# Substitutions at the interface of a minibinder and an OmpA-like domain

The target is an OmpA-like domain-containing protein from Pseudomonadota.

Target sequence: MRVALLAAAFLAASFSSAFAQDDMDRAERELRDAMAPAASQGAVVERVSPDEVRVRMPSDITFDFNRADVKYEFMPRISDLAHTLNRYPAMSVSIVGHADAIGSDEYNRRLSEWRAWSVSEVLAQFGVQQGRMRTSGMGEMAPIASNADEWGRARNRRVEISVRREPVYRDK

Starting sequence of the 65-residue minibinder: MLENIDFDNPEDVLKFMREILQAFLDGTFQGKKISDEDYDKLLEYYKNRDFKGFLALLQKILERQ

Folding the sequences together gives this model.
Amino acid sequence: MRVALLAAAFLAASFSSAFAQDDMDRAERELRDAMAPAASQGAVVERVSPDEVRVRMPSDITFDFNRADVKYEFMPRISDLAHTLNRYPAMSVSIVGHADAIGSDEYNRRLSEWRAWSVSEVLAQFGVQQGRMRTSGMGEMAPIASNADEWGRARNRRVEISVRREPVYRDK
Amino acid sequence: MLENIDFDNPEDVLKFMREILQAFLDGTFQGKKISDEDYDKLLEYYKNRDFKGFLALLQKILERQ
Repeated sequence: MRVALLAAAFLAASFSSAFAQDDMDRAERELRDAMAPAASQGAVVERVSPDEVRVRMPSDITFDFNRADVKYEFMPRISDLAHTLNRYPAMSVSIVGHADAIGSDEYNRRLSEWRAWSVSEVLAQFGVQQGRMRTSGMGEMAPIASNADEWGRARNRRVEISVRREPVYRDK
Repeated sequence: MLENIDFDNPEDVLKFMREILQAFLDGTFQGKKISDEDYDKLLEYYKNRDFKGFLALLQKILERQ
């Protein structure tokens, strides 16, 4: 009887833990939902660690060629991202612009930096606190695919948004 | 288009700064080159909505040409 009661209490505690959602797990699903309308156009949401989700937005659907302004047609995706981020105000947001290898290093760094800034400005317009956001441009320096063909170059032309919580701190 | 900029309208002022930055990015600002340092400073003035700083630096850049 007592062993059965302890086993039931352990199972109930385990069952409660299984129904309680980690806020990063919930944020990941909500970020996927926000980006789902753009998934067929190459938008990706990826859990990269227990404490980080990364949103990859293809530059070709986010901006016009050679421009840093967020396309009007893409604004609903940024709005939905911002609404998600506003539900998780303790999470930090890093926005990094990337280019392919076509063009000068100077041009690619300048455009990628301005594009990352433009995304942060639209997020701020939808209520994301500026203090949560950091922006940078990597130009062509961090490829995720080959620059030898257009398929790889299209994957490299992207803005990456990393949504991060502080790791669970355990004094080691 | 930059014509008809109302410099008392904050949105028109931001548009002016964006188009200048775009022209330097494209290399179409009278064919003039701009150093990375000067471009980054212009961009910082734009980010901070600091039109006076932007214009003062732009004037210095053009005087060096």

All structures and all changes in binding described here come from prediction, not from measurement.

## The two binder helices and the loop between them

The first variant is L25K/Y39F. In the starting design, which serves as the baseline until a variant improves on it, binder L25 in helix 1 rests against target Y107, L111 and W114, while binder Y39 in helix 2 lies against target R110. The pair is predicted to be very harmful. No reliable bound arrangement emerges, so the new contacts are unknown. A likely cause is the cost of placing a charged lysine on a hydrophobic patch, although the loss of the tyrosine hydroxyl may contribute.

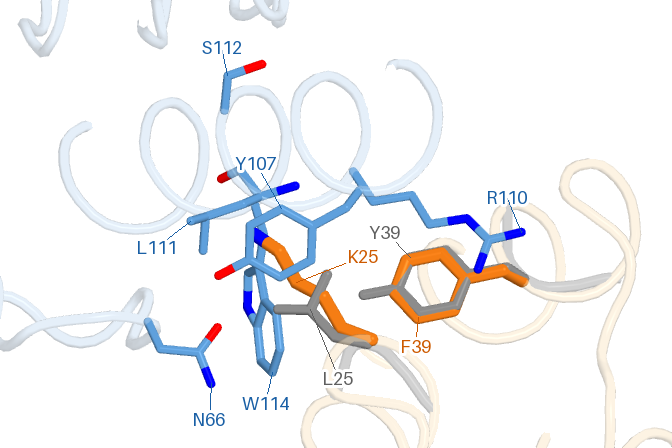
L25K/Y39F laid onto the baseline pose near target Y107, R110, L111 and W114, with old side chains in gray, new ones in orange and target residues in blue. The close-ups each come from a single predicted structure, whose polar contacts are dashed; the text goes by what most predictions agree on, which may be fewer bonds.

E19D/Q22R alters helix 1, where binder E19 forms a salt bridge with target R67, and binder Q22 hydrogen-bonds to the backbone of target N66 while touching R67 and W114. This variant is also predicted to be severely harmful, and it cannot be placed on the target with confidence. Aspartate may be too short for the salt bridge, and the new arginine may be repelled by target R67, but the two effects cannot be separated.

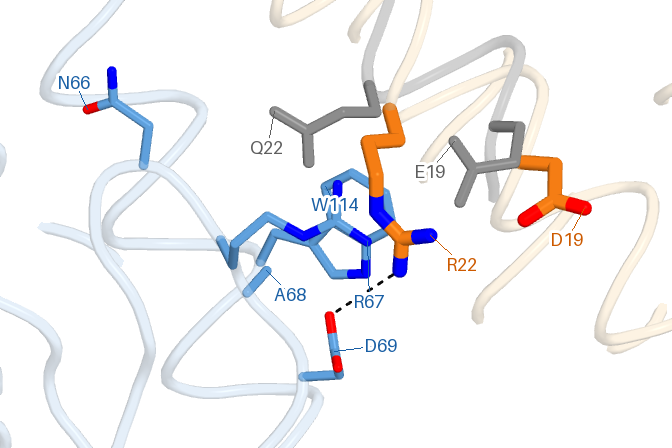
E19D/Q22R beside target N66, R67 and W114.

Y39W enlarges the aromatic side chain that lies against target R110. The prediction is that this substitution is very helpful, and the variant becomes the baseline. Binder W39 keeps the contact with target R110 and also reaches W114. The broader indole ring probably covers more of the surface between these two residues, which sit one turn apart on the target helix, and its electron-rich face suits a neighbouring arginine.

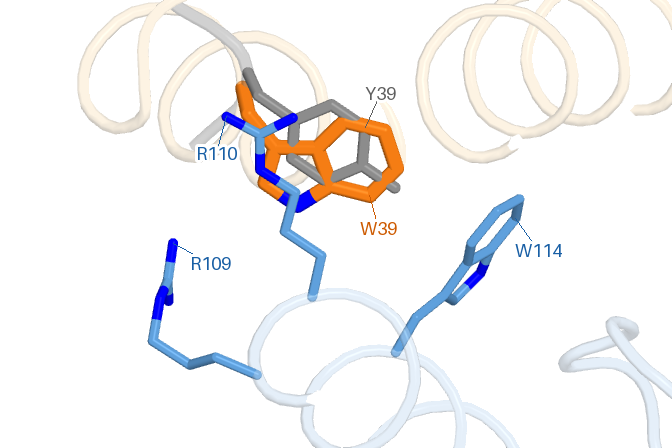
Y39W with target R109, R110 and W114.

In D26E/I34V, the affected residues are binder D26, which hydrogen-bonds to target N66, and binder I34 in the connecting loop, whose backbone hydrogen-bonds to target R110. Together the substitutions are predicted to be harmless but to bring no gain, so neither is kept. Both bonds persist. Glutamate offers the same carboxylate as aspartate, and a backbone bond presumably depends little on the difference between isoleucine and valine.

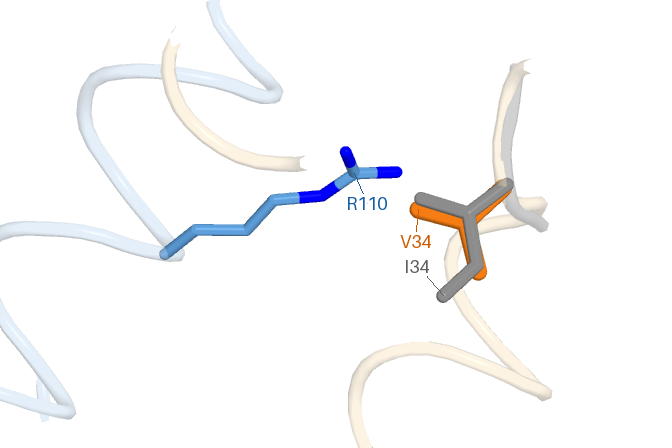
I34V next to target R110.

## The target loop and the far end of helix 2

E19L/Y46S replaces binder E19, the salt-bridge partner of target R67, and binder Y46, which leans on target W114 from helix 2. The combination is predicted to be harmful. Neither new side chain holds a lasting contact with the target, and binder D26 loses its bond to target N66, although binder Q22 gains contact with target W114. The penalty could reflect the missing charge pair, the missing aromatic ring, or both.

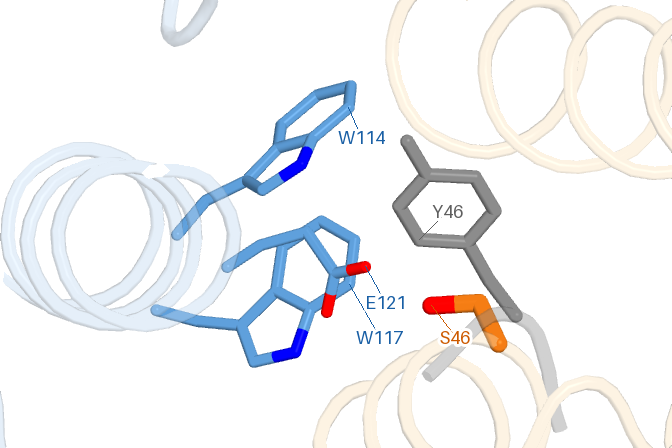
Y46S with target W114, W117 and E121.

The next variant, D26F/R49L, puts hydrophobic residues in place of binder D26, which bonds to target N66, and binder R49, a loop residue just past helix 2 that pairs with target E121. It too is predicted to be harmful. Binder F26 lies against target N66 without a hydrogen bond, and binder L49 finds no stable partner. A new hydrogen bond from the backbone of binder F24 to target R110 apparently does not make up for the lost polar interactions.

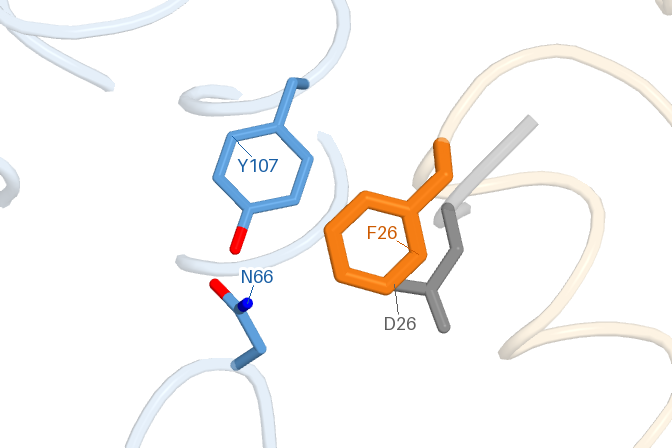
D26F beside target N66 and Y107.

## Helix 2 and the target tryptophans

I20T/L43F changes binder I20, a helix 1 residue with no consistent target contact, and binder L43, which sits in helix 2 against target E113 and W114. The result is predicted to be helpful, and both substitutions join Y39W in the baseline. Binder F43 retains the leucine's partners and extends to target W117, whereas binder T20 still has no regular partner. Binder Q22 meanwhile exchanges contact with target R67 for W114. A phenyl ring spanning both tryptophans is the more plausible source of the gain, but neither substitution is tested alone.

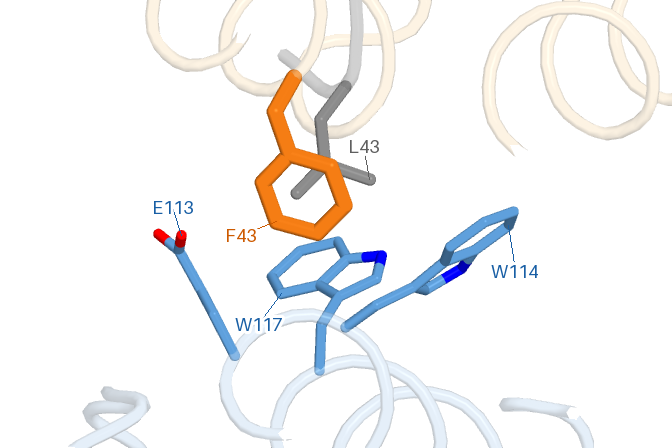
L43F with target E113, W114 and W117.

D40P/F43L returns that phenylalanine to leucine and replaces binder D40, a helix 2 residue that forms a salt bridge with target R109 while lying near the like charge of E113. The predicted effect is harmful. Binder P40 makes no persistent contact and binder L43 falls short of target W117. Around target R67, binder E19 and Q22 regain contacts, but the positive binder R18 also comes close. The result fits a useful role for the phenyl ring, though the lost salt bridge or a proline-distorted helix could equally explain it.

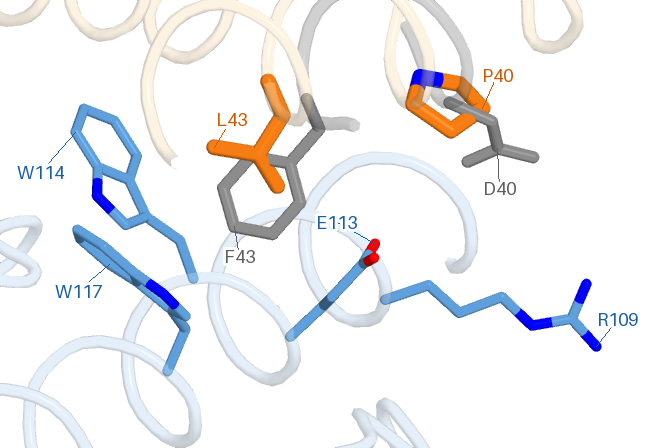
D40P/F43L near target R109, E113, W114 and W117.

## The nonpolar residues of helix 1

L25P acts on the binder leucine that meets target Y107, L111 and W114. This single substitution is predicted to be highly harmful, and it leaves no dependable model of the complex. Proline lacks the amide hydrogen needed for helical hydrogen bonding and cannot reach as far as leucine, so it probably disturbs both helix 1 and its fit to the hydrophobic patch.

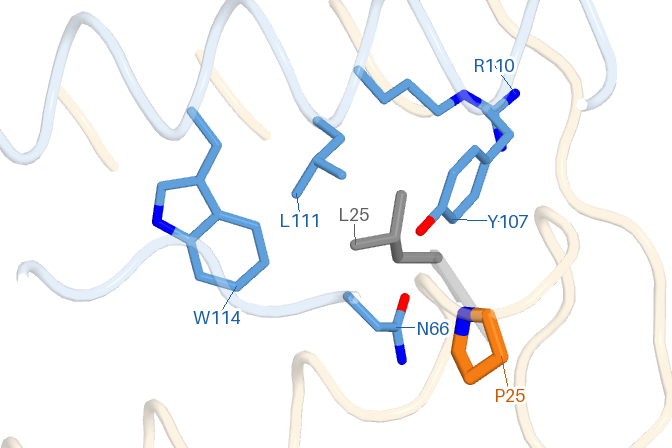
L25P laid onto the baseline pose beside target Y107, L111 and W114.

L25Y presents the same patch with a large aromatic ring in place of the leucine. It is predicted to be harmful, though less so than proline. Binder Y25 touches target N66, Y107, R110 and L111 but not W114. Binder D26 also loses its bond to target N66, and binder Y46 comes away from target W114, while binder Q22 and D36 pick up contacts with target R67 and E106, respectively. The scattered changes suggest that tyrosine is too bulky for the site and shifts the binder.

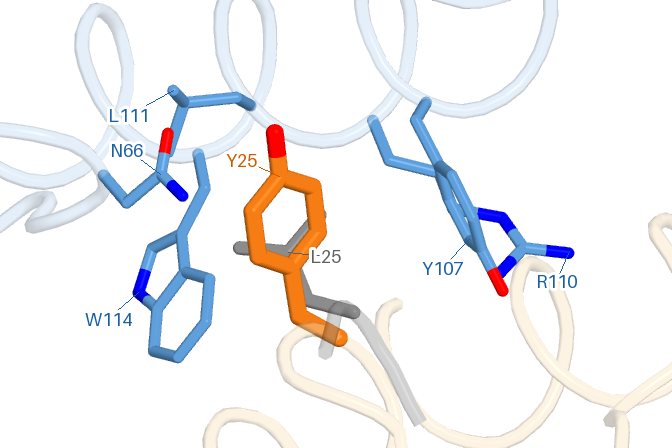
L25Y among target N66, Y107, R110, L111 and W114.

One turn earlier in the helix, L21A trims a binder leucine that rests on target W114. The truncation is predicted to be harmful. Binder A21 still touches the tryptophan, and binder L25 adds a contact with target R110, so the pattern of contacts does not explain the result. A methyl group may simply bury less of the indole surface than leucine does.

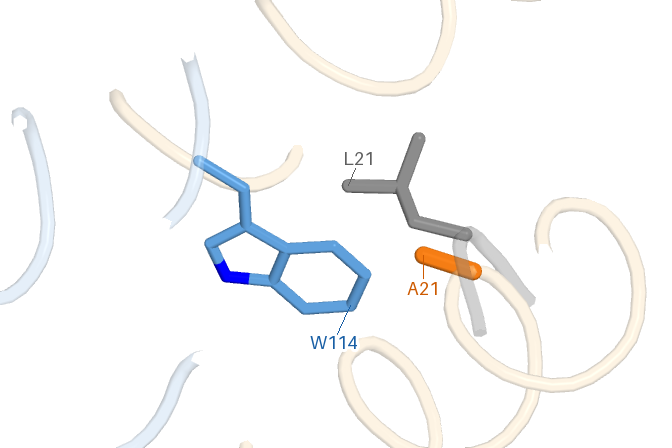
L21A against target W114.

F24Q replaces a binder phenylalanine in helix 1 that only grazes target R110. According to the prediction, the substitution is very harmful, and no trustworthy bound structure is obtained. So marginal a contact is unlikely to account for so large an effect. The ring more probably supports the binder's own hydrophobic core, holding the helices in place in a way that polar glutamine cannot.

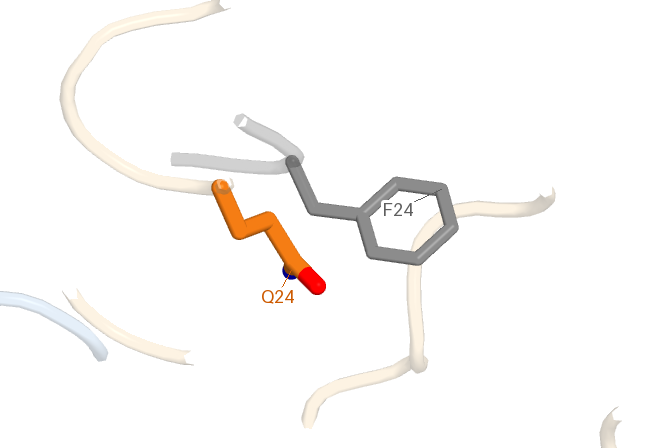
F24Q, with no target residue near enough to be drawn.

## Charged and hydrophobic sites along the target helix

D40E lengthens the binder acid that lies between its salt-bridge partner, target R109, and the similarly charged target E113. The change is predicted to be harmless, with no real benefit, and the baseline stands. Binder E40 loses the salt bridge and remains close to target E113, which suggests that this bridge contributes little overall.

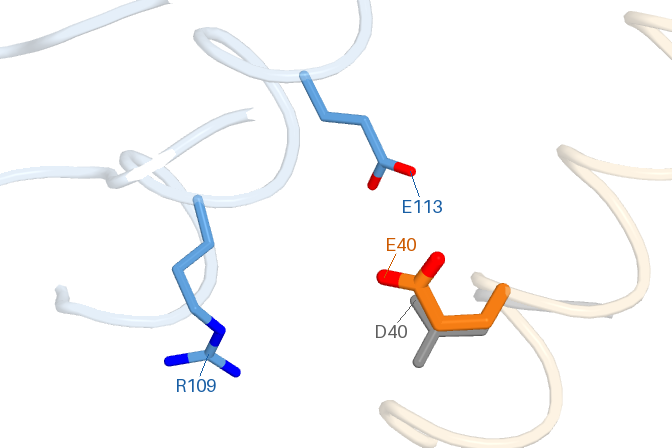
D40E with target R109 and E113.

L25V/Y46Q reduces a side chain on each helix. Binder L25 covers target Y107, L111 and W114, and in the current baseline binder Y46 hydrogen-bonds to target W114 while lying against both W114 and W117. This pairing is predicted to be strongly harmful. Binder V25 no longer reaches target L111, binder Q46 keeps only target W117, and the salt bridge from binder R49 to target E121 disappears. Binder D36 does move clear of the like-charged target E106, but thinner packing at both ends of the hydrophobic surface probably outweighs this. The share of each substitution is unknown.

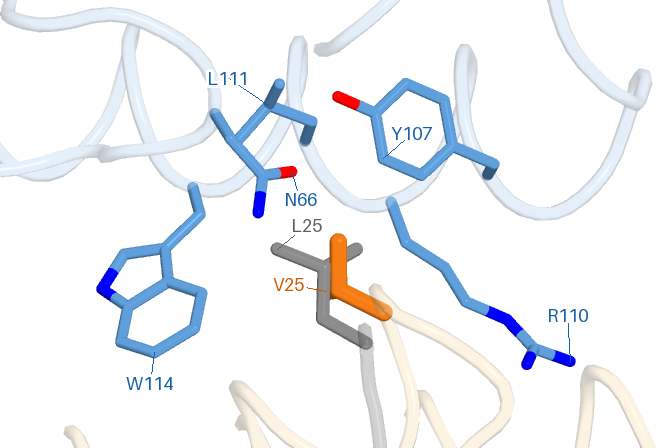
L25V facing target Y107, L111 and W114.

D36W introduces an indole early in helix 2, where binder D36 forms salt bridges with target R109 and R110 but sits near the negative E106. Its predicted effect is neutral, and it is not carried forward. Binder W36 lies against target E106 and R110, and salt bridges form from binder E19 to target R67 and from binder D40 to target R110. The hydrogen bonds made by binder D26 and I34 are lost. Gains and losses appear to cancel.

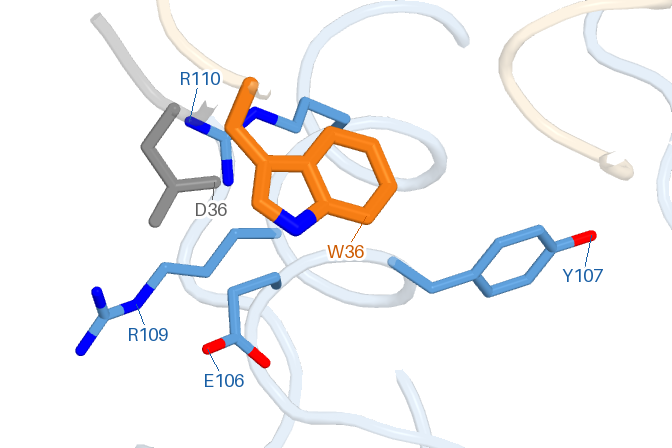
D36W near target E106, Y107, R109 and R110.

At the other end of helix 2, K47Q removes the charge from a binder lysine that lies along target W117. Glutamine is predicted to be harmless here, but no better, so the baseline keeps lysine. Binder Q47 maintains the same contact, which probably relies on the methylene groups common to both side chains more than on charge.

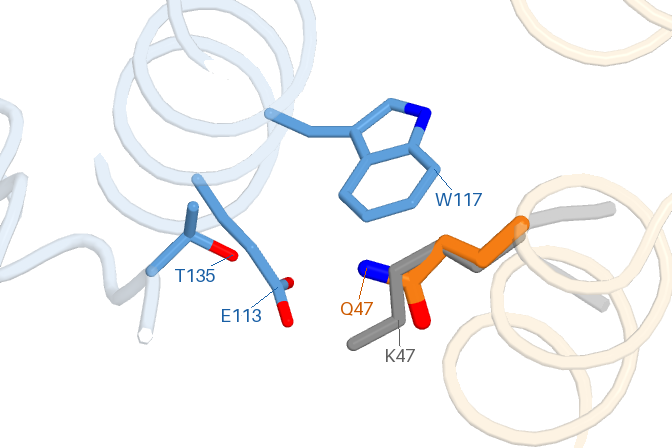
K47Q with target E113, W117 and T135.

L25I exchanges the binder leucine on target Y107, L111 and W114 for its isomer. The exchange is predicted to be harmless, and without a clear advantage it is not adopted. Binder I25 keeps these partners and adds target R110, while binder W39 gives up its contact with target W114 and hydrogen-bonds to E113. Taken with the other variants at position 25, this suggests that the site suits an aliphatic side chain of leucine's size, with some freedom in its branching.

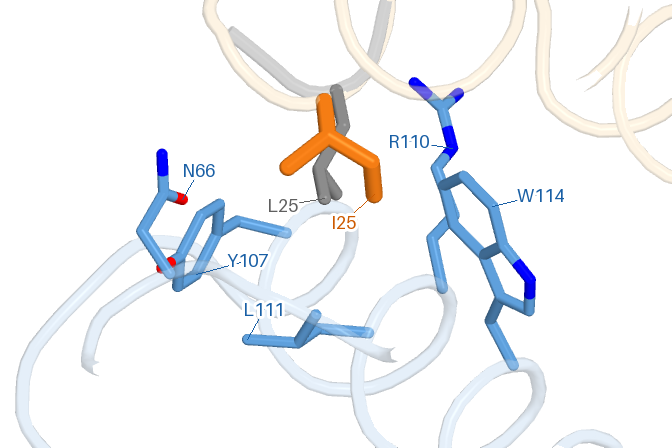
L25I among target Y107, R110, L111 and W114.

## The interface as a whole

The best design overall is I20T/Y39W/L43F. It is predicted to bind far better than the starting design, and its interface is modelled with confidence.

Final sequence: MLENIDFDNPEDVLKFMRETLQAFLDGTFQGKKISDEDWDKLFEYYKNRDFKGFLALLQKILERQ

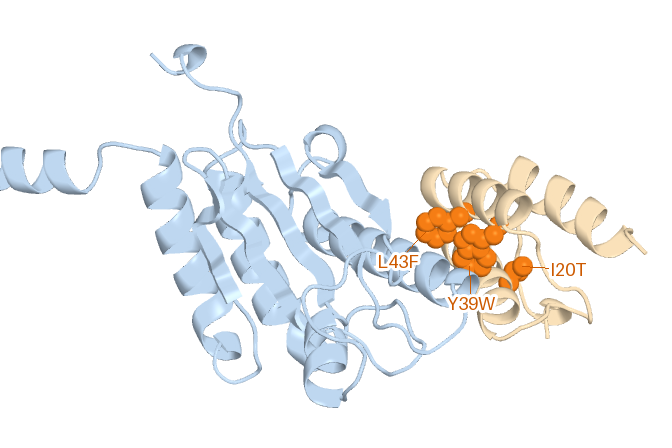
The final complex, with the target in pale blue, the binder in pale orange and the side chains of I20T/Y39W/L43F as orange spheres.

The predictions favor a binder that surrounds target W114 and covers the neighbouring Y107, L111 and W117. On binder helix 1, this means leucine over alanine at position 21 and leucine or isoleucine at 25, with phenylalanine retained at 24, probably for the fold. On helix 2 they favor aromatic rings. Tryptophan at 39 is the only substitution shown to help on its own, while the support for phenylalanine at 43 and tyrosine at 46 comes from paired substitutions.

Around this centre, the predictions favor keeping the hydrogen bonds from binder Q22 and an acid at position 26 to target N66, and the salt bridge from binder R49 to target E121, although this evidence also comes from pairs. There is more latitude at binder positions 34, 36, 40 and 47, which accept valine, tryptophan, glutamate and glutamine, respectively, with little predicted change. The changes to avoid are proline within the contacting helices, a charged or ill-sized residue at position 25, added positive charge beside target R67, and smaller or more polar replacements for the large side chains that meet target W114.